# Reading a nanobody interface on a ketosteroid isomerase homolog

The nanobody covered a patch of strands, loops and helix on its target, a ketosteroid isomerase homolog from Parafilimonas. This surface mixed hydrophobic side chains with polar and charged groups and exposed backbone. All structures and binding outcomes described here came from computation, and none was measured.

Target sequence: MLMAATVNAAFSQNDDKANVLAVERNVADAFSKHSIPTLLAIFTDDATIITPSGQLITKQQLQHRAQPINGLTLSDMQVKIKGNIAIVTGMQTETGKDASGGPYSLKSYFTDVLERKNGAWLITASQATPVQ

Starting nanobody: QVQLVESGGGLVQAGGSLRLSCAASGIIFSIYTVAWYRQDPGKQRALVARIYILGYTLYDDSVKGRFTISRDNAKNTVHLQMNSLKPEDTAVYYCNADRDYSPDNYWGQGTQVTVSS

Backbone model:
Amino acid sequence: MLMAATVNAAFSQNDDKANVLAVERNVADAFSKHSIPTLLAIFTDDATIITPSGQLITKQQLQHRAQPINGLTLSDMQVKIKGNIAIVTGMQTETGKDASGGPYSLKSYFTDVLERKNGAWLITASQATPVQ
Amino acid sequence: QVQLVESGGGLVQAGGSLRLSCAASGIIFSIYTVAWYRQDPGKQRALVARIYILGYTLYDDSVKGRFTISRDNAKNTVHLQMNSLKPEDTAVYYCNADRDYSPDNYWGQGTQVTVSS
């Protein structure tokens, strides 16, 4: 019973980290597939997003991207759980078409803040900064 | 009416320098990603240098260390300092301003850069 309680506490935190990482992968997949309903569901209604280009946008503005992202991949993610708040840092690589229609690839460091609401982890703040 | 006007192109000997300028009217550059592209005959425009809204820069590998992009938001201009020019740098250079989450995508008319050996 004591061993089970200790294991449950460890699994609970590991479950939170796994769930947060799954949200991050869902965001990347939704961008790559242009799934607006998924993107709107993953962010809180009051989420703030600062894009790699430096634009400050709301989640509703995510659907108005002039050129869809062709791919978004995430790596080197670190997750910190602080009760109902999670902080994720990592690297993202986005690919797509630039203003000329030619291909681009852009690597950025990112920080996402997530909050737990009704048993689900949602992104409430996001910022990406291009790697120089 | 949005206009981007490039200037500063011309003929220069290899090893020389040119400074390209892009002046905007009808938009405020400080809220745009601004870039220089080059076009060779029969080819698509290719990115040379980009400056993001917060000042981060990106360069094509072939120009790193030789070219510097900068913006002057007070004058509503962006510049490309082109040093150690090579004959391979010969092209028409275009200024571009865009925003990812907007249909805005503006181009200048281009300026010819010719580097003689």

Residues are numbered sequentially along each chain, without an antibody numbering scheme. Every mutation was made in the binder, and each variant was compared with the baseline, the best design up to that point.

## 1. R99S+Y101T

R99S+Y101T made a much poorer predicted binder and was discarded. In the starting CDR3, R99 rested against target Q55, while binder Y101 lay against target T51, I57, L62 and R65 and hydrogen-bonded to that arginine. The variant could not be placed reliably on the target. Two short polar side chains probably could not cover the same surface, although their separate effects were unknown.

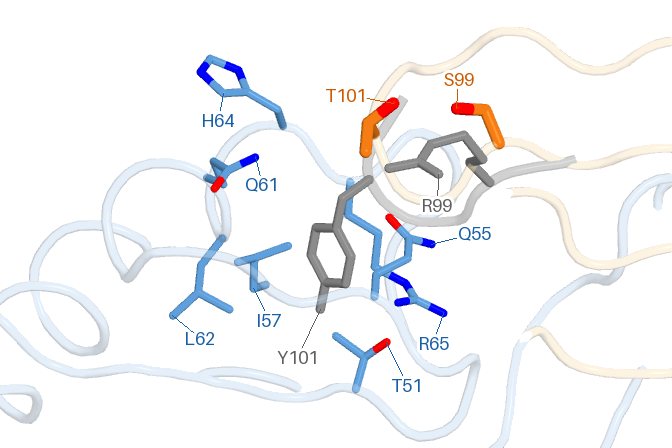
Y101T and R99S are overlaid on the earlier pose near target Q55, I57, L62 and R65, with old side chains gray, new ones orange and target residues blue. The close-ups each come from a single predicted structure, whose polar contacts are dashed; the text goes by what most predictions agree on, which may be fewer bonds.

## 2. I53V

With I53V, predicted affinity was far lower, so isoleucine stayed. This CDR2 residue had contacted target S53, G54 and Q55 and made a backbone-to-backbone hydrogen bond with S53. Valine only grazed S53 and G54. Elsewhere, binder Y101 gained a backbone hydrogen bond to target Q55, and binder N105 lost its bond to the backbone of target A99. Isoleucine's extra carbon may have supplied the packing that kept the two backbones aligned.

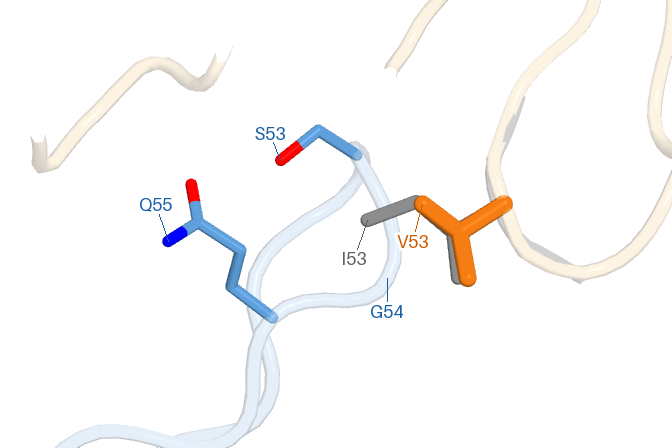
I53V is shown beside target S53, G54 and Q55.

## 3. Y101W

Y101W came out far behind in the prediction and was dropped. No dependable binding geometry emerged to replace tyrosine's fit against target T51, I57, L62 and R65. Tryptophan is also aromatic, but it is bulkier and lacks the hydroxyl, which suggested that this site needed tyrosine's particular shape or hydrogen bonding.

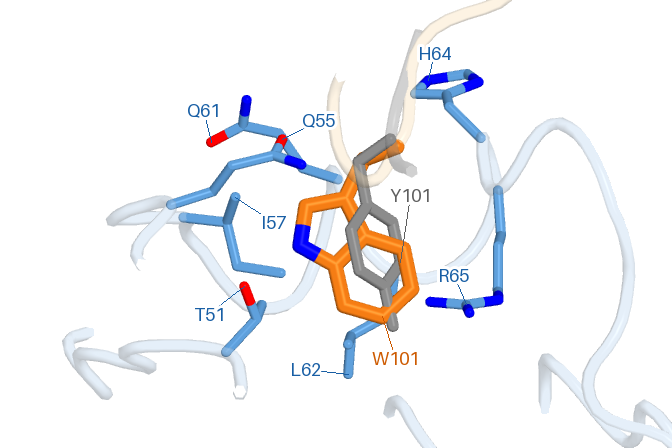
Y101W is overlaid on the earlier pose among target T51, I57, L62 and R65.

## 4. R50S+Y52F+S102V

R50S+Y52F+S102V was expected to be a much weaker binder, and the baseline stood. In CDR2, Y52 had leaned on target S53, L106 and P130. Binder R50 had only brushed target D98, as binder S102 had target H64 and A66. The new pose was uncertain, so the loss could not be assigned to the missing charge, the missing tyrosine hydroxyl or the branched valine in CDR3.

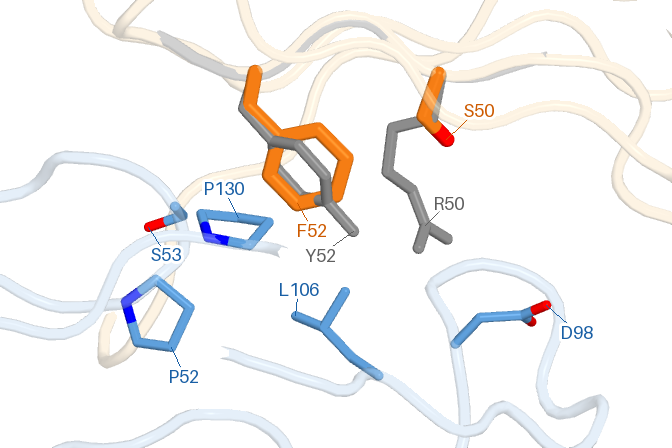
Y52F and R50S are overlaid on the earlier pose near target S53, D98, L106 and P130.

## 5. Y52V+Y56H+D100Y

Y52V+Y56H+D100Y was predicted to bind far worse and was set aside. Binder D100, in CDR3, had formed a salt bridge with target R65 and a backbone hydrogen bond with target A66, while both CDR2 tyrosines had contacted target P130. The variant had no reliable placement. Losing the charge pair and shrinking two aromatic side chains could each have contributed.

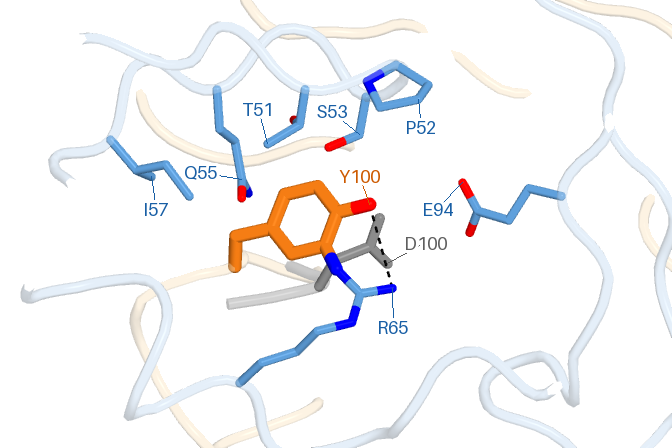
D100Y is shown with target T51, S53, Q55, I57 and R65.

## 6. Y52H+R99V

Predicted affinity fell sharply with Y52H+R99V, leaving the starting design as the baseline. Binder Y52 had met target S53, L106 and P130, and binder R99 had met target Q55. Their smaller replacements may have lacked the reach for these contacts, but the modelled complex was too uncertain to show this.

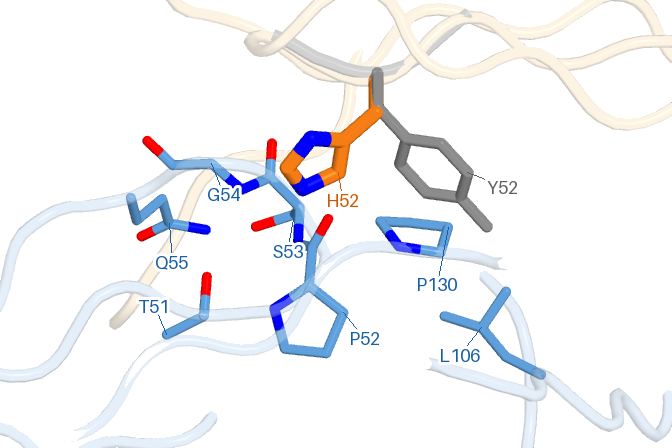
Y52H is overlaid on the earlier pose beside target S53, L106 and P130.

## 7. Y56F

Y56F was a better predicted binder and became the baseline. Tyrosine at this CDR2 position had lain against target T129, P130 and Q132, whereas phenylalanine lay against P130, V131 and Q132. Removing the hydroxyl, which made no evident hydrogen bond to the target, probably let the ring settle against the more hydrophobic proline and valine pair.

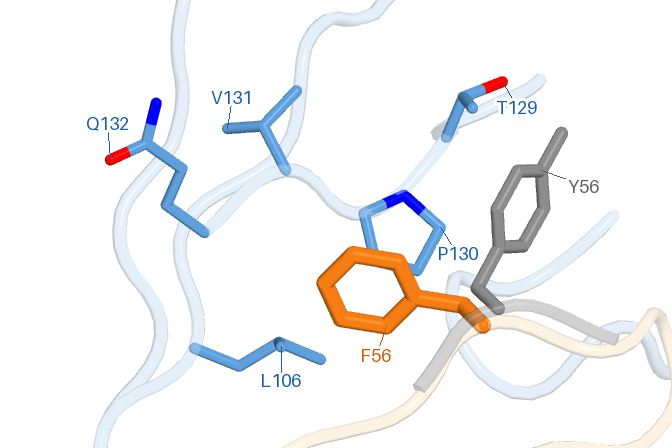
Y56F is shown with target T129, P130, V131 and Q132.

## 8. R99L+Y101V

R99L+Y101V fell far behind the new baseline in the prediction and was not kept. Leucine scarcely reached target Q55, and valine met only target I57 and Q61 in place of tyrosine's broad patch. Binder D100 gained hydrogen bonds to target T51 and S53 but lost its packing and salt bridge with target R65, and binder F56 lost target Q132. The new bonds apparently did not compensate for the disruption around CDR3.

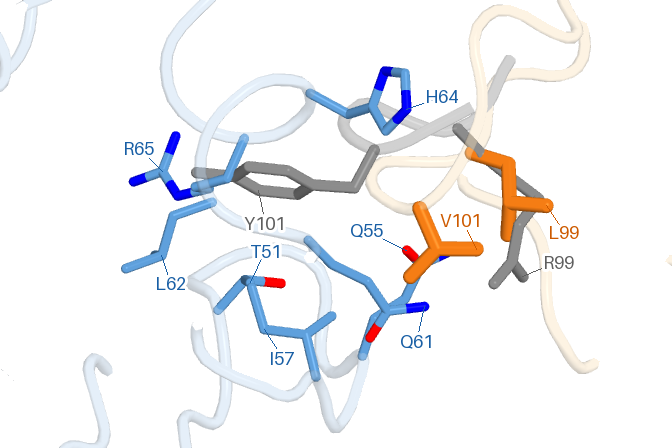
Y101V and R99L are shown near target Q55, I57, Q61 and R65.

## 9. I31R+S102N

Predicted affinity was higher with I31R+S102N, and both mutations were carried forward. Where serine had only skimmed target H64 and A66, binder N102 made a backbone-to-backbone hydrogen bond with H64. Binder D100 and Y101 gained backbone hydrogen bonds to target Q55, and binder P103 settled onto target A66, although binder N105 lost its bond to target A99.

Position 31 in CDR1 had no lasting target contact before or after. A better-seated CDR3 was therefore a plausible explanation, but neither mutation was tested alone.

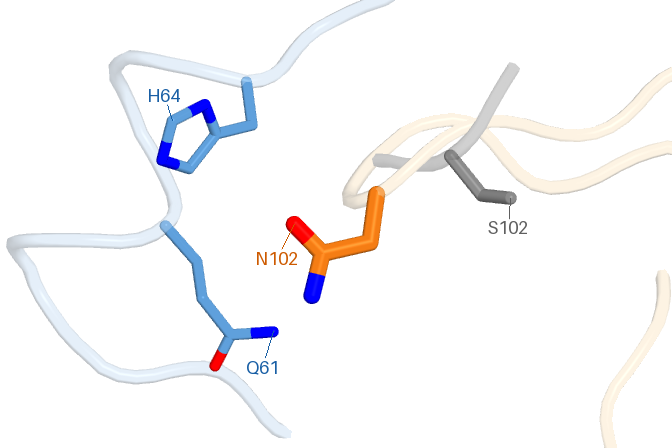
S102N is shown beside target Q61 and H64.

## 10. T57Q

T57Q left predicted affinity about unchanged and was not adopted. The CDR2 threonine had lightly touched target Q132, and glutamine found no steady partner. Binder D98 packed more closely on target A99, and binder N105 regained its bond there, without a net benefit. Position 57 seemed peripheral to the interface.

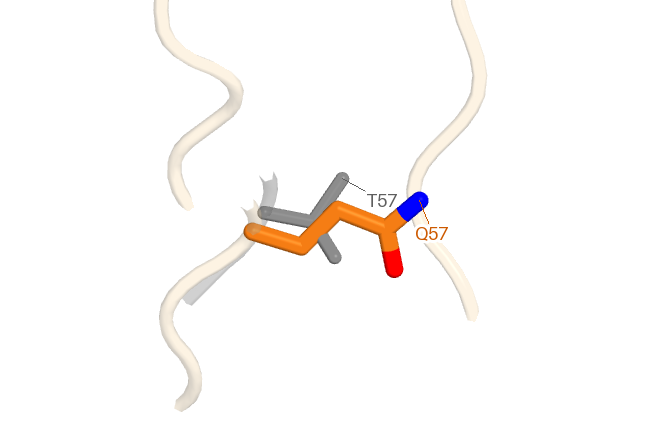
T57Q is shown with no target residue close enough to be drawn.

## 11. T33K+D98N

T33K+D98N came out roughly level in the prediction, so the baseline remained. Binder K33 in CDR1 rested on target S53, and binder N98 in CDR3 on target A99, both firmer contacts than before. Framework Y37 also gained a hydrogen bond to target D98. These added contacts did not explain the flat result.

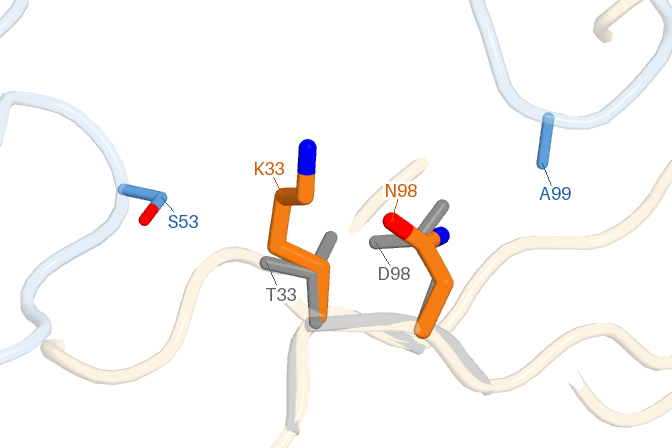
T33K and D98N are shown with target S53 and A99.

## 12. P103D

P103D was predicted to bind worse, and proline was retained. Its ring had rested on target A66, which aspartate hardly touched. Binder N102 traded its backbone bond with target H64 for a hydrogen bond to target Q55, and framework Q44 lost a bond to the backbone of target S100. Proline's rigidity may have helped hold CDR3 in shape.

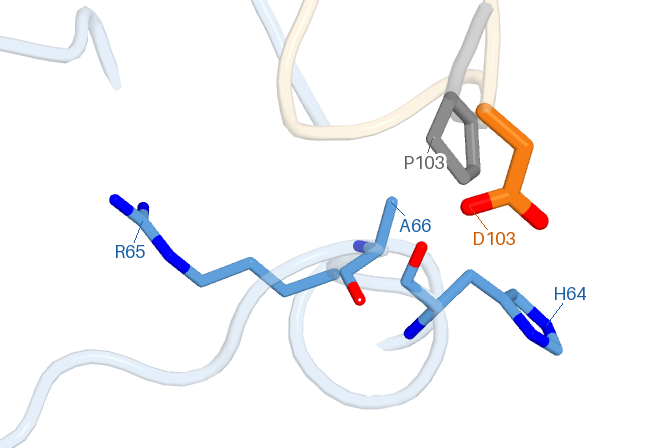
P103D is shown near target H64, R65 and A66.

## 13. D98Y+R99L+N102T

D98Y+R99L+N102T gave a poorer predicted binder and was discarded. Binder Y98 packed against target A99 and binder L99 kept contact with target Q55, but binder T102 lacked the backbone bond to target H64. Binder P103 and Q44 also lost their contacts with target A66 and S100, respectively. These losses may have outweighed new contacts from binder Y37, Y52 and Y101 to target D98, P130 and Q55.

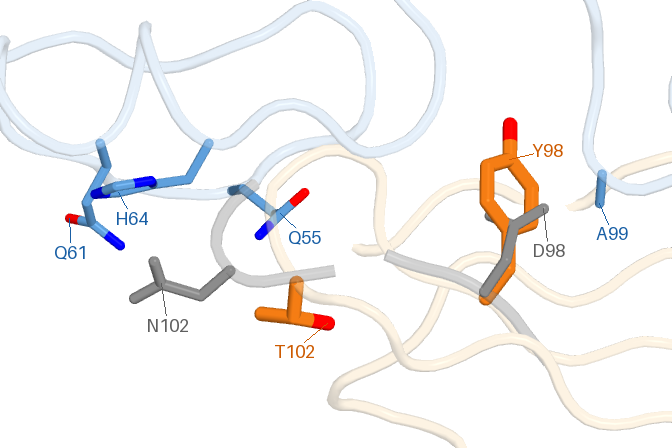
N102T and D98Y are shown with target Q55, Q61, H64 and A99.

## 14. R50Y+F56Y+N105K

With R50Y+F56Y+N105K, the nanobody was expected to be a much weaker binder, and the baseline held. Binder position 50 lost its faint contact with target D98, and the restored Y56 exchanged target V131 and Q132 for T129. Binder K105 and Y52 gained packing on target A99 and P130, respectively, while binder Q44 lost its bond to target S100. Reversing Y56F probably contributed, although the other mutations could also have mattered.

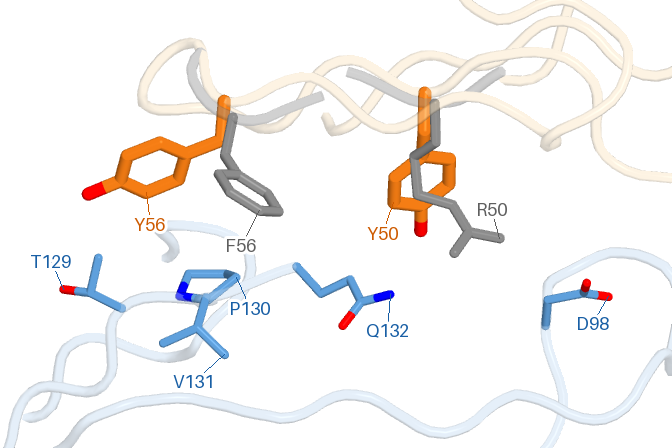
F56Y and R50Y are shown with target D98, T129, P130, V131 and Q132.

## 15. T33V+V34T+D98N

T33V+V34T+D98N came out ahead in the prediction and was kept. In CDR1, position 33 still only grazed target S53, and position 34 still had no steady target contact. Binder N98 packed against target A99, binder Y37 hydrogen-bonded to target D98, and binder N105 recovered its bond to the target A99 backbone.

Removing a negative charge near target D98 might have eased repulsion. Yet variants 11 and 13 also removed it without a net gain, so the improvement could be credited only to the combination.

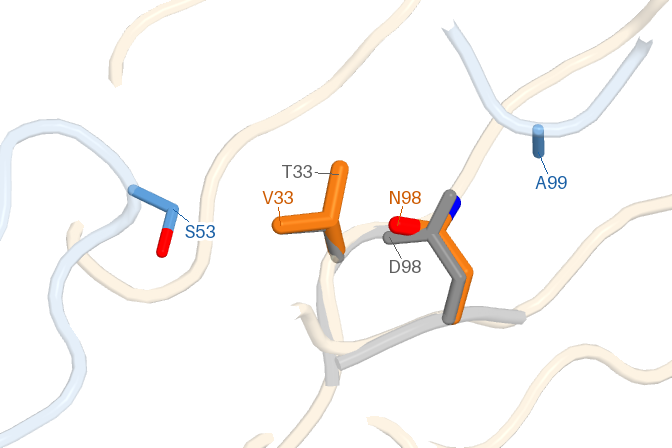
D98N and T33V are shown beside target S53 and A99.

## What the predictions favored

The best design was variant 15, which carried I31R+T33V+V34T+Y56F+D98N+S102N. It was a far better predicted binder than the start, with a confidently modelled interface.

Final nanobody: QVQLVESGGGLVQAGGSLRLSCAASGIIFSRYVTAWYRQDPGKQRALVARIYILGFTLYDDSVKGRFTISRDNAKNTVHLQMNSLKPEDTAVYYCNANRDYNPDNYWGQGTQVTVSS

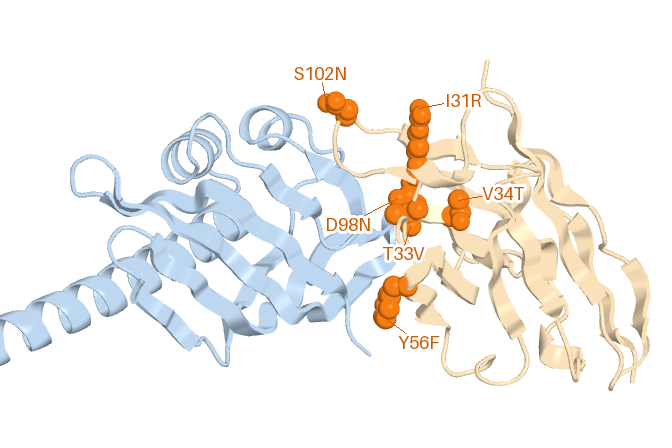
The final complex is shown with the target pale blue, the binder pale orange and side chains that differ from the start as orange spheres.

In CDR2, the predictions favored isoleucine over valine at binder position 53, against target S53 to Q55, and phenylalanine over tyrosine at 56, against target P130 to Q132. In CDR3, they favored tyrosine at 101, spanning target T51, I57, L62 and R65. Single mutations supported all three preferences.

Combined mutations gave less direct support for keeping binder Y52, an acidic D100 opposite target R65, a long R99 against target Q55, and a basic R50, which formed a salt bridge with target D98 in the final model. The favored CDR3 also had N102 and a rigid P103 along target H64 and A66, with neutral N98 and N105 at target A99. Framework Y37, R45 and W107 held the target's D98 to S100 loop but were never varied.

The changes to avoid, as predicted, were shortening binder I53, replacing Y101 with either a larger or a smaller side chain, and disturbing the salt bridge or backbone bonds of CDR3. Added contacts elsewhere did not reliably mean higher predicted affinity.